# Side-chain replacements in a minibinder against an MpsC domain

An arginine stood out at one end of the binding site, a long, positively charged side chain on a helix that ran beside an exposed strand edge. It belonged to the Na+-translocating membrane potential-generating system MpsC domain-containing protein from Clostridia. All structures and binding outcomes here were computed, and none was measured.

The target, possibly one domain of the protein: MKHLRKRICKIIDELVNYMLSIEATNINVNIENKADHYIITIKSDYSEEKYKRIEKLMRALTSPKTEEIEEYYWELTGESDTDTELYLVGMMVDKSEISIVDNMLELKLYKCK

The starting 66-residue binder: NNLELFKAMVEFAVELASQGESKPVTLIIEIPKKDGEISEPKLFYDDKEFSAEELKEAFKEFVKNQ

Computed backbone of the complex, before any changes:
């Protein structure tokens, strides 16, 4: 139980660091405890200048987990530490969803207990 | 500083959420464009905002019971 809570805290820290790196001015973090998993949802605005960086990350997180994912990982490693750390966190949770709705970025992460 | 307060509030929020199936816990950070300083973070549980005093008291009890 303590290790899981510490991992969730680290996930949230990395998500917030990412949102700050895309120049968010409002960040909303929601934590839901379900019977067999946690749902962590983070929403924020972002700077228009950062859109291409966000689009790259969205492609990496929604691509099939194959050699193509490895290629996206190599690209992310060359851009910034926050992009790389967020991608790795996404690979360590059980499910991740990323989308943009009304110019708001939303990440939803599912972590089994 | 407010970022450090936010990190402490994350720990409290995760603990609060972990006490069985509960209502969602929401944390909010605002960064006003003009000064760039993060504002005092807000925590919502059961659709109610907790004041800084309520958070301090809850955190004291949390640490005391650990």
């Amino acid at each position: 139980m303590k290790h899981l809570r510490k991992r969730i805290c680290k996930i949230i820290d990395e998500l917030v660091n990412y949102m700050l790196s895309i120049e968010a001015t409002n960040i909303n973090v929601n934590i839901e405890n379900k019977a067999d998993h946690y749902i962590i949802t983070i929403k924020s605005d972002y700077s228009e200048e950062k859109y291409k960086r966000i689009e790259k990350l969205m492609r990496a997180l929604t691509s099939p987990k194959t050699e193509e994912i490895e290629e996206y990982y190599w690209e992310l490693t060359g851009e910034s530490d926050t992009d790389t750390e967020l991608y790795l966190v996404g690979m360590m949770v059980d499910k991740s969803e990323i989308s943009i709705v009304d110019n708001m970025l939303e990440l939803k992460l599912y972590k089994c207990k | 500083n407010n970022l450090e307060l936010f990190k402490a509030m994350v720990e409290f929020a995760v603990e609060l959420a972990s006490q069985g199936e509960s209502k969602p816990v929401t944390l909010i950070i605002e960064i006003p464009k003009k000064d760039g300083e993060i504002s005092e973070p807000k925590l919502f549980y059961d659709d109610k905002e907790f004041s800084a005093e309520e958070l301090k008291e809850a955190f004291k009890e949390f640490v005391k019971n650990q």

The binder's first helix lay against target R5, I8, C9, I12 and V16, while its first strand paired with the target's strand edge. Each variant made three replacements in the parent sequence, the best design up to that point.

## L to I at position 27, I to L at 28, E to S at 30

Binder L27 paired its backbone with target V29, while binder I28 and E30 only grazed the target strand. Computed binding was essentially unchanged, and the parent sequence stayed. The pairing survived, the leucine rested on target N28, and the serine hydrogen-bonded to target N26, with no net benefit.

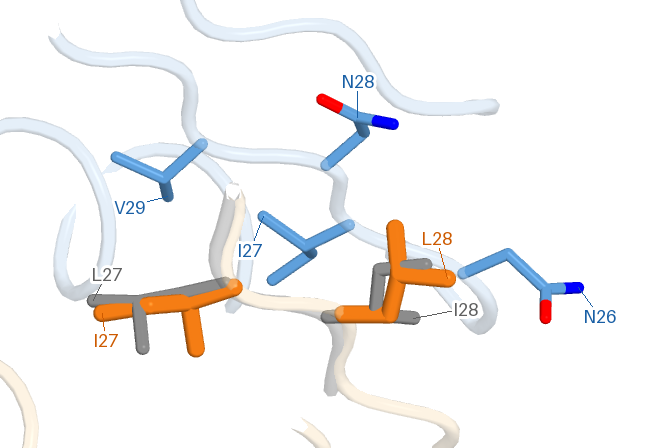
L to I at position 27 and I to L at 28 beside target N26, I27, N28 and V29, with old side chains gray, new ones orange and target residues blue. In every panel, a dashed line is a polar contact in that particular model; the text follows the consensus of the predictions, so the two can differ.

## E to D at position 15, E to Q at 21, I to L at 28

Binder E15 formed a salt bridge with target R5. Binder E21 and I28 made only glancing contacts. Predicted affinity held level, and nothing was adopted. Aspartate kept the bridge, suggesting that either acid could serve, while the other two positions remained peripheral.

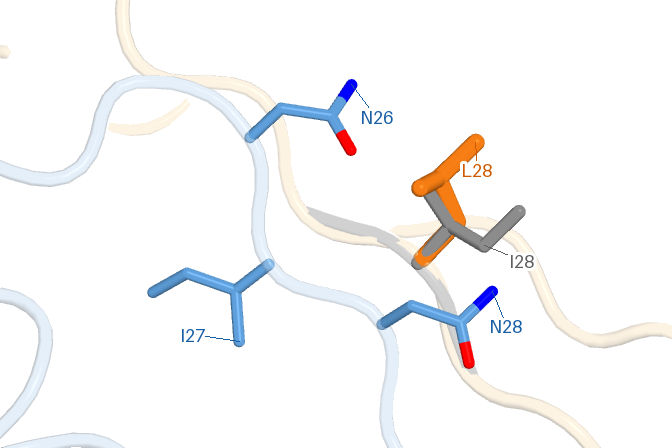
I to L at position 28, with target N26, I27 and N28.

## V to T at position 14, V to T at 25, Q to M at 66

Binder V14 packed against target R5, I8 and C9, binder V25 paired with target I31, and binder Q66 had no lasting contact. The variant was predicted to bind more weakly and was dropped. Both threonines kept the old contacts, so the cost may have come from placing a hydroxyl in the largely nonpolar patch around position 14.

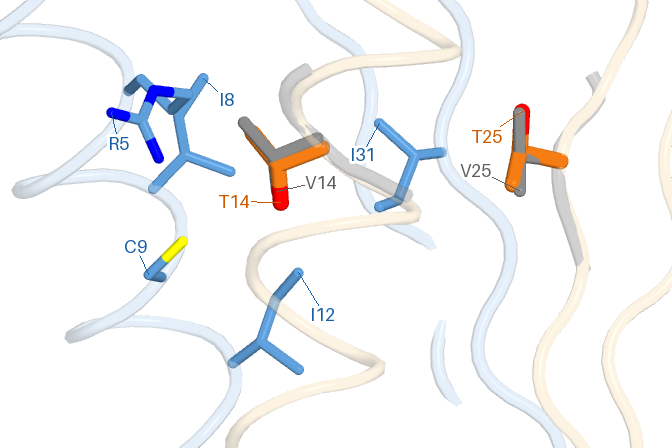
V to T at positions 14 and 25, with target R5, I8, C9, I12 and I31.

## S to L at position 22, L to S at 27, I to W at 28

Binder S22 brushed target N33, binder L27 paired with target V29, and binder I28 skimmed the strand. Computed binding went down, so the parent sequence stood. The new leucine reached target K34 and the tryptophan target N28, while binder V10 lost target C9. Serine kept the backbone pairing but perhaps left too little hydrophobic bulk to support the strand.

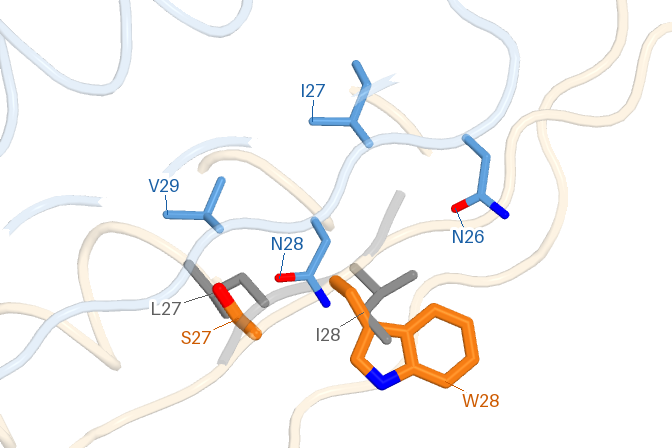
L to S at position 27 and I to W at 28, with target N26, I27, N28 and V29.

## V to K at position 14, E to A at 30, F to L at 50

Binder V14 sat against target R5, I8 and C9. Binder E30 hardly met the target, and binder F50 had no stable contact. By the model, this variant was far less likely to bind, and it was discarded. No reliable bound arrangement emerged. A long, positive lysine in a snug patch beside target R5 was the likeliest cause, though it was not tested alone.

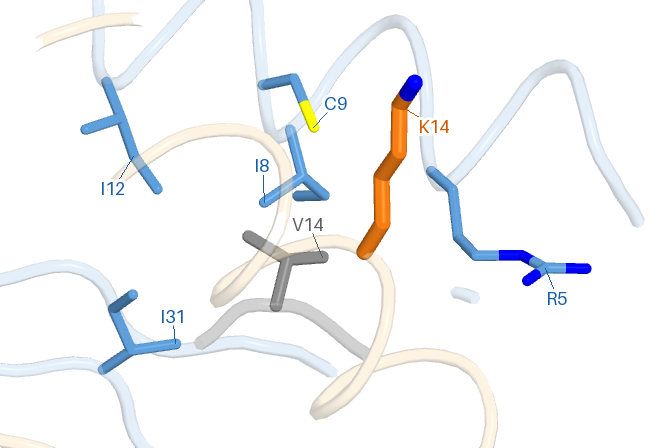
V to K at position 14, with target R5, I8, C9, I12 and I31.

## S to W at position 18, S to Y at 22, T to N at 26

Binder S18 lay against target R5, binder S22 grazed target N33, and binder T26 hydrogen-bonded to target N30. Predicted affinity decreased, leaving the parent sequence in place. Tryptophan spread over target M1, L4, R5 and Y38, tyrosine covered target N33, K34 and A35, and asparagine bonded to target N28 instead. The added contacts did not explain the decline.

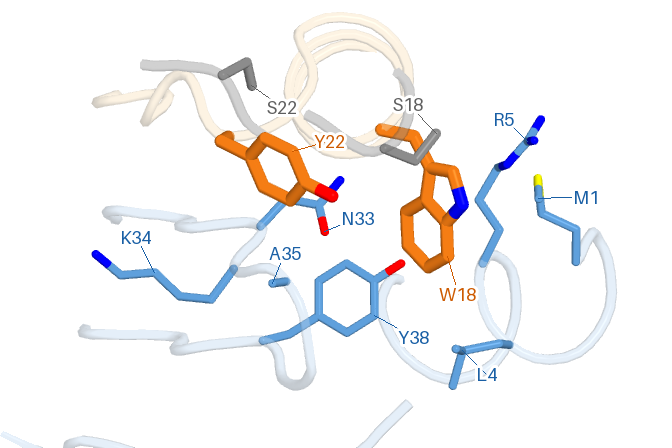
S to W at position 18 and S to Y at 22, with target M1, L4, R5, N33, K34, A35 and Y38.

## V to W at position 10, S to Y at 18, I to H at 29

Binder V10 packed on target C9 and I12, and binder S18 on target R5. Binder I29 touched target V16 and paired with target I27. Computed binding fell sharply, and the variant was set aside. Tryptophan shifted to target I12, D13 and V16, and tyrosine reached target M1, L4 and Y38. Histidine lost both of the isoleucine's interactions, probably weakening the middle of the interface.

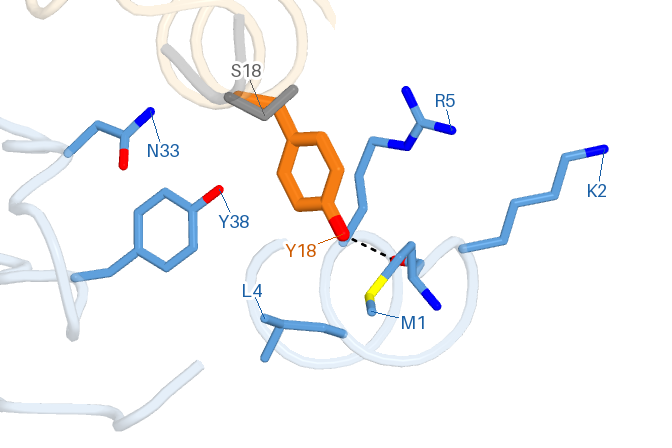
S to Y at position 18, with target M1, K2, L4, R5, N33 and Y38.

## E to Q at position 21, P to N at 24, I to L at 31

Binder E21 skimmed target N33 to A35, and binder P24 rested on target E32. Binder I31 packed against target L20, T25 and I27, pairing its backbone with T25. Weaker binding was predicted, and the parent sequence was kept. Glutamine met target A35 and asparagine bonded to target N30, but leucine lost target I27. That lost packing, or the loss of proline's rigidity, may have been responsible.

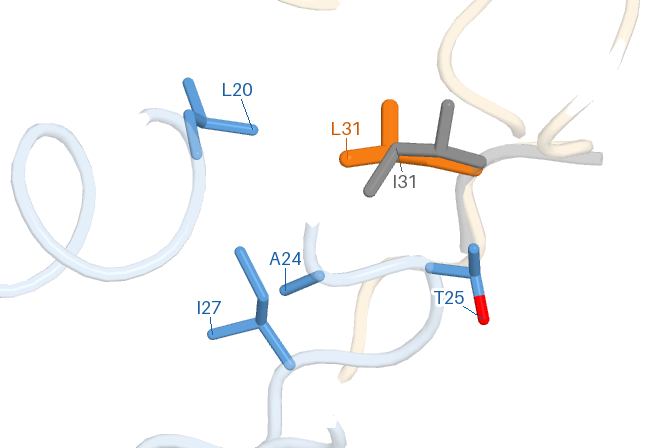
I to L at position 31, with target L20, A24, T25 and I27.

## E to Q at position 11, A to V at 13, E to D at 21

All three binder residues made faint contacts: E11 with target C9, A13 with target I31, and E21 with target N33 to A35. The variant was less likely to bind, by the model, and was not retained. Glutamine and valine packed more fully on the same partners, while aspartate lost touch. These contacts offered no clear explanation.

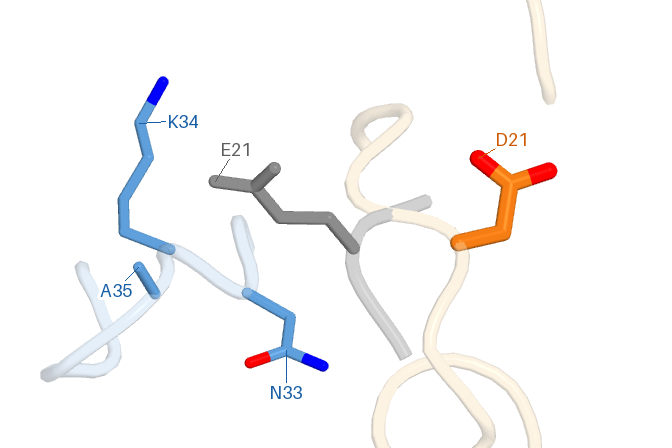
E to D at position 21, with target N33, K34 and A35.

## K to N at position 7, S to D at 18, V to L at 25

Binder K7 had no persistent partner, binder S18 touched target R5, and binder V25 paired with target I31. Predicted affinity dropped steeply, so the parent sequence remained. Asparagine grazed target D13 and leucine kept the pairing. Aspartate hydrogen-bonded to target Y38 rather than bridging to R5, hinting that this spot accommodated little beyond a small, neutral side chain.

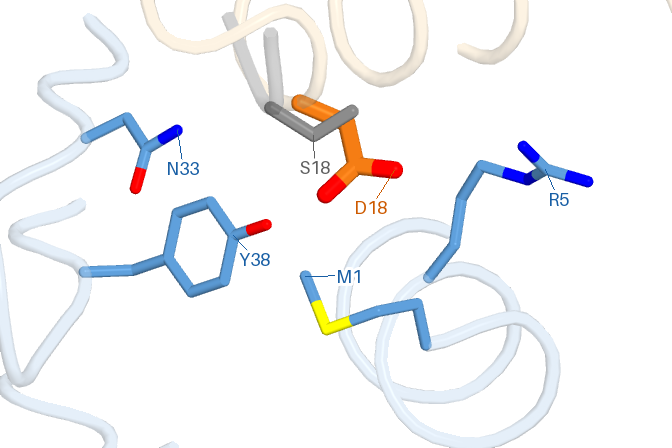
S to D at position 18, with target M1, R5, N33 and Y38.

## V to L at position 10, T to I at 26, K to Q at 33

Binder V10 touched target C9 and I12, binder T26 bonded to target N30, and binder K33 lay on target T25. This variant was predicted to bind more tightly and became the parent sequence. Leucine kept both contacts and added target D13, while the other two positions largely let go. Fuller packing against the target helix was a plausible, though unisolated, reason.

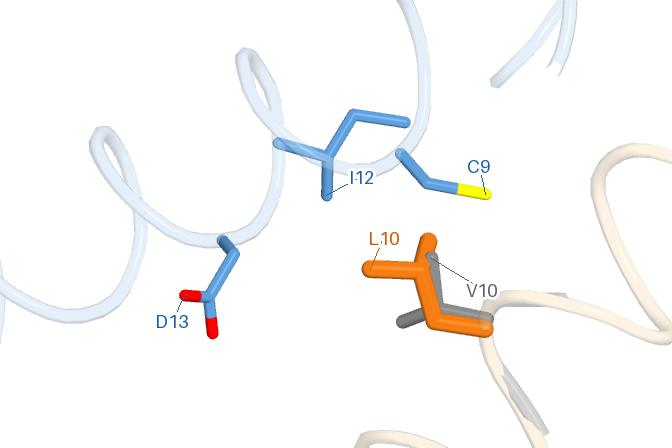
V to L at position 10, with target C9, I12 and D13.

## F to L at position 12, L to I at 27, A to E at 52

Of these binder residues, only L27 engaged the target steadily, through backbone pairing with V29. Computed binding went up, and all three replacements were carried forward. The pairing persisted, binder I26 settled onto target N30, and binder E15 packed less on target R5. Isoleucine suits strands, but it had appeared here earlier without a gain, so effects within the binder's fold may have contributed.

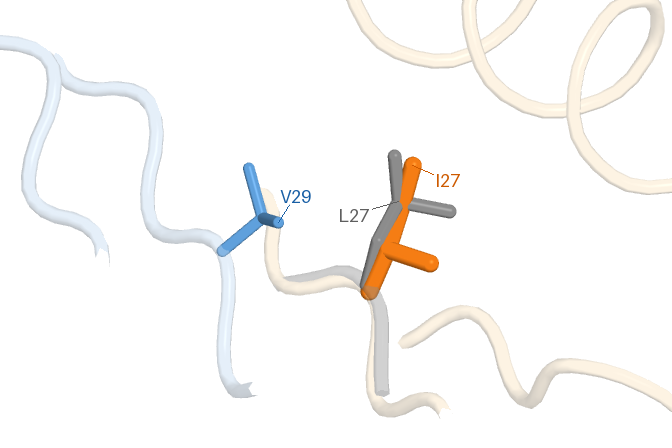
L to I at position 27, with target V29.

## L to M at position 10, I to H at 28, I to L at 29

Binder L10 covered target C9, I12 and D13, and binder I28 brushed the strand. Binder I29 packed on target V16 and paired with target I27. Much weaker binding was predicted, and the variant was rejected. Histidine bonded to target N26, but methionine traded target C9 and D13 for V29, and leucine exchanged target V16 for packing on I27. Both probably fitted the target helix less well.

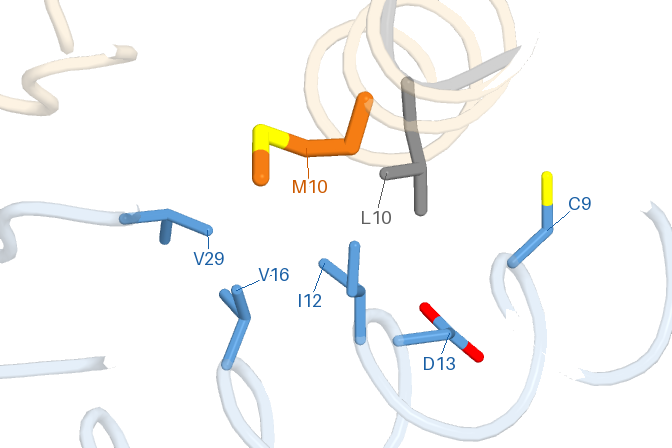
L to M at position 10, with target C9, I12, D13, V16 and V29.

## S to W at position 18, V to Q at 25, I to R at 31

Binder S18 touched target R5, binder V25 paired with target I31, and binder I31 packed among target L20, T25 and I27. Predicted affinity declined, and the parent sequence stayed. Tryptophan again covered target M1, L4, R5 and Y38, and glutamine kept the pairing. Arginine bonded to the backbone of target L20 and A24 but lost target I27, possibly a poor exchange for hydrophobic packing.

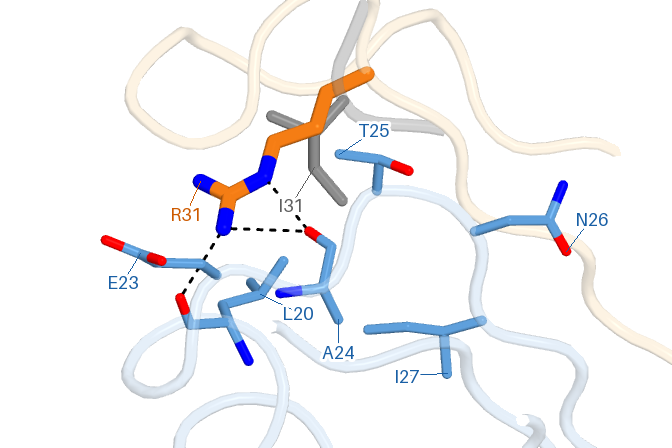
I to R at position 31, with target L20, E23, A24, T25, N26 and I27.

## I to D at position 26, P to R at 32, D to G at 47

Binder I26 rested on target N30, while binder P32 and D47 had no steady partners. The model made this variant more likely to bind, and it became the parent sequence. Aspartate hydrogen-bonded to target N30, arginine lay on target N26, and glycine made no lasting contact.

The strand pairing also slid by two residues. Binder positions 27, 29, 31 and 33 now paired with target I31, V29, I27 and T25, respectively, and binder I29 left target V16. Removing proline, which lacks a backbone NH, may have favored this alignment, though no variant isolated it.

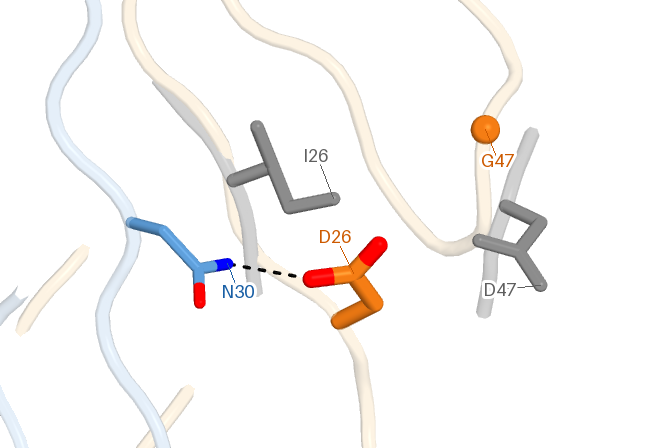
I to D at position 26 and D to G at 47, with target N30 and the old binder overlaid on the new pose.

## L to P at position 10, I to A at 29, I to V at 31

Binder L10 packed on target C9, I12 and D13, while binder I29 and I31 paired with target V29 and I27. Computed binding fell a long way, and none of these replacements was kept. Proline retained only target I12, and the strand slipped back to its earlier alignment. Proline likely disturbed the helix, while the smaller strand residues offered less hydrophobic bulk.

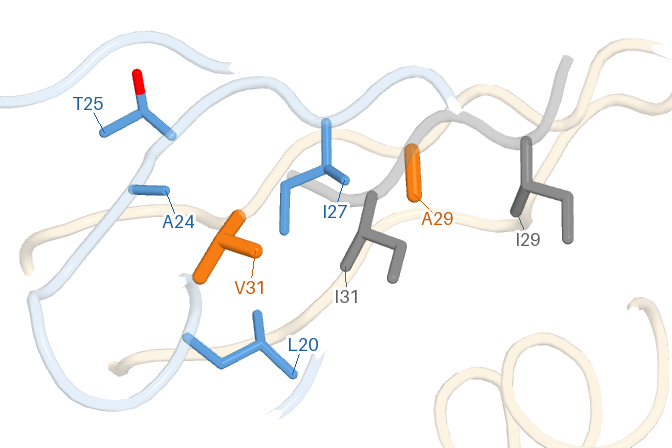
I to V at position 31 and I to A at 29, with target L20, A24, T25 and I27 and the old binder overlaid on the new pose.

## The resulting design

The best design came from the replacements at positions 26, 32 and 47, added to the two sets adopted earlier. It was predicted to bind far more tightly than the start, with a confidently modelled interface.

Its sequence: NNLELFKAMLELAVELASQGESKPVDIIIEIRQKDGEISEPKLFYDGKEFSEEELKEAFKEFVKNQ

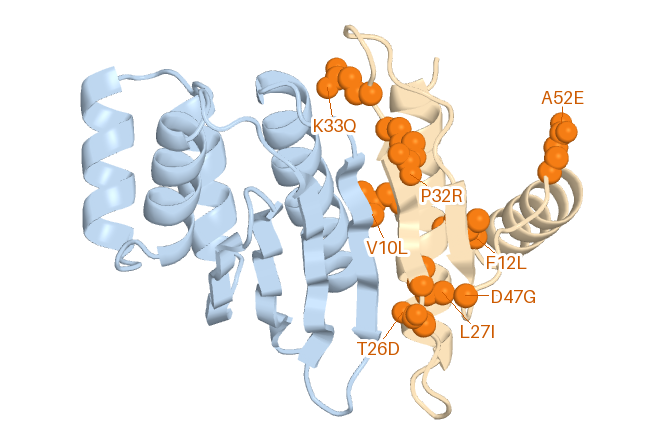
The whole final complex, with the target pale blue, the binder pale orange and side chains that differ from the start as orange spheres.

## What the predictions favored

On the binder helix, the predictions favored leucine at position 10 against target C9, I12 and D13, valine at 14 against target R5, I8 and C9, and an acid at 15 to bridge to R5. Small serine was preferred at 18. Binder F6 on target V16 and binder A17 on target I31 also carried the interface but were never varied.

Along the strand, they favored isoleucines at binder positions 27, 29 and 31, with backbone pairing that extended to binder Q33, whose side chain reached target L20 and A24. The best design also placed aspartate at 26 and arginine at 32 against target N30 and N26.

The choices to avoid were polar residues at binder position 14, aromatics or aspartate at 18, proline within the helix, and substitutes for isoleucine at 29 or 31. Because replacements came in groups, each preference remained an inference. Positions 10 and 29 were especially hard to separate, since every loss involving one also involved the other.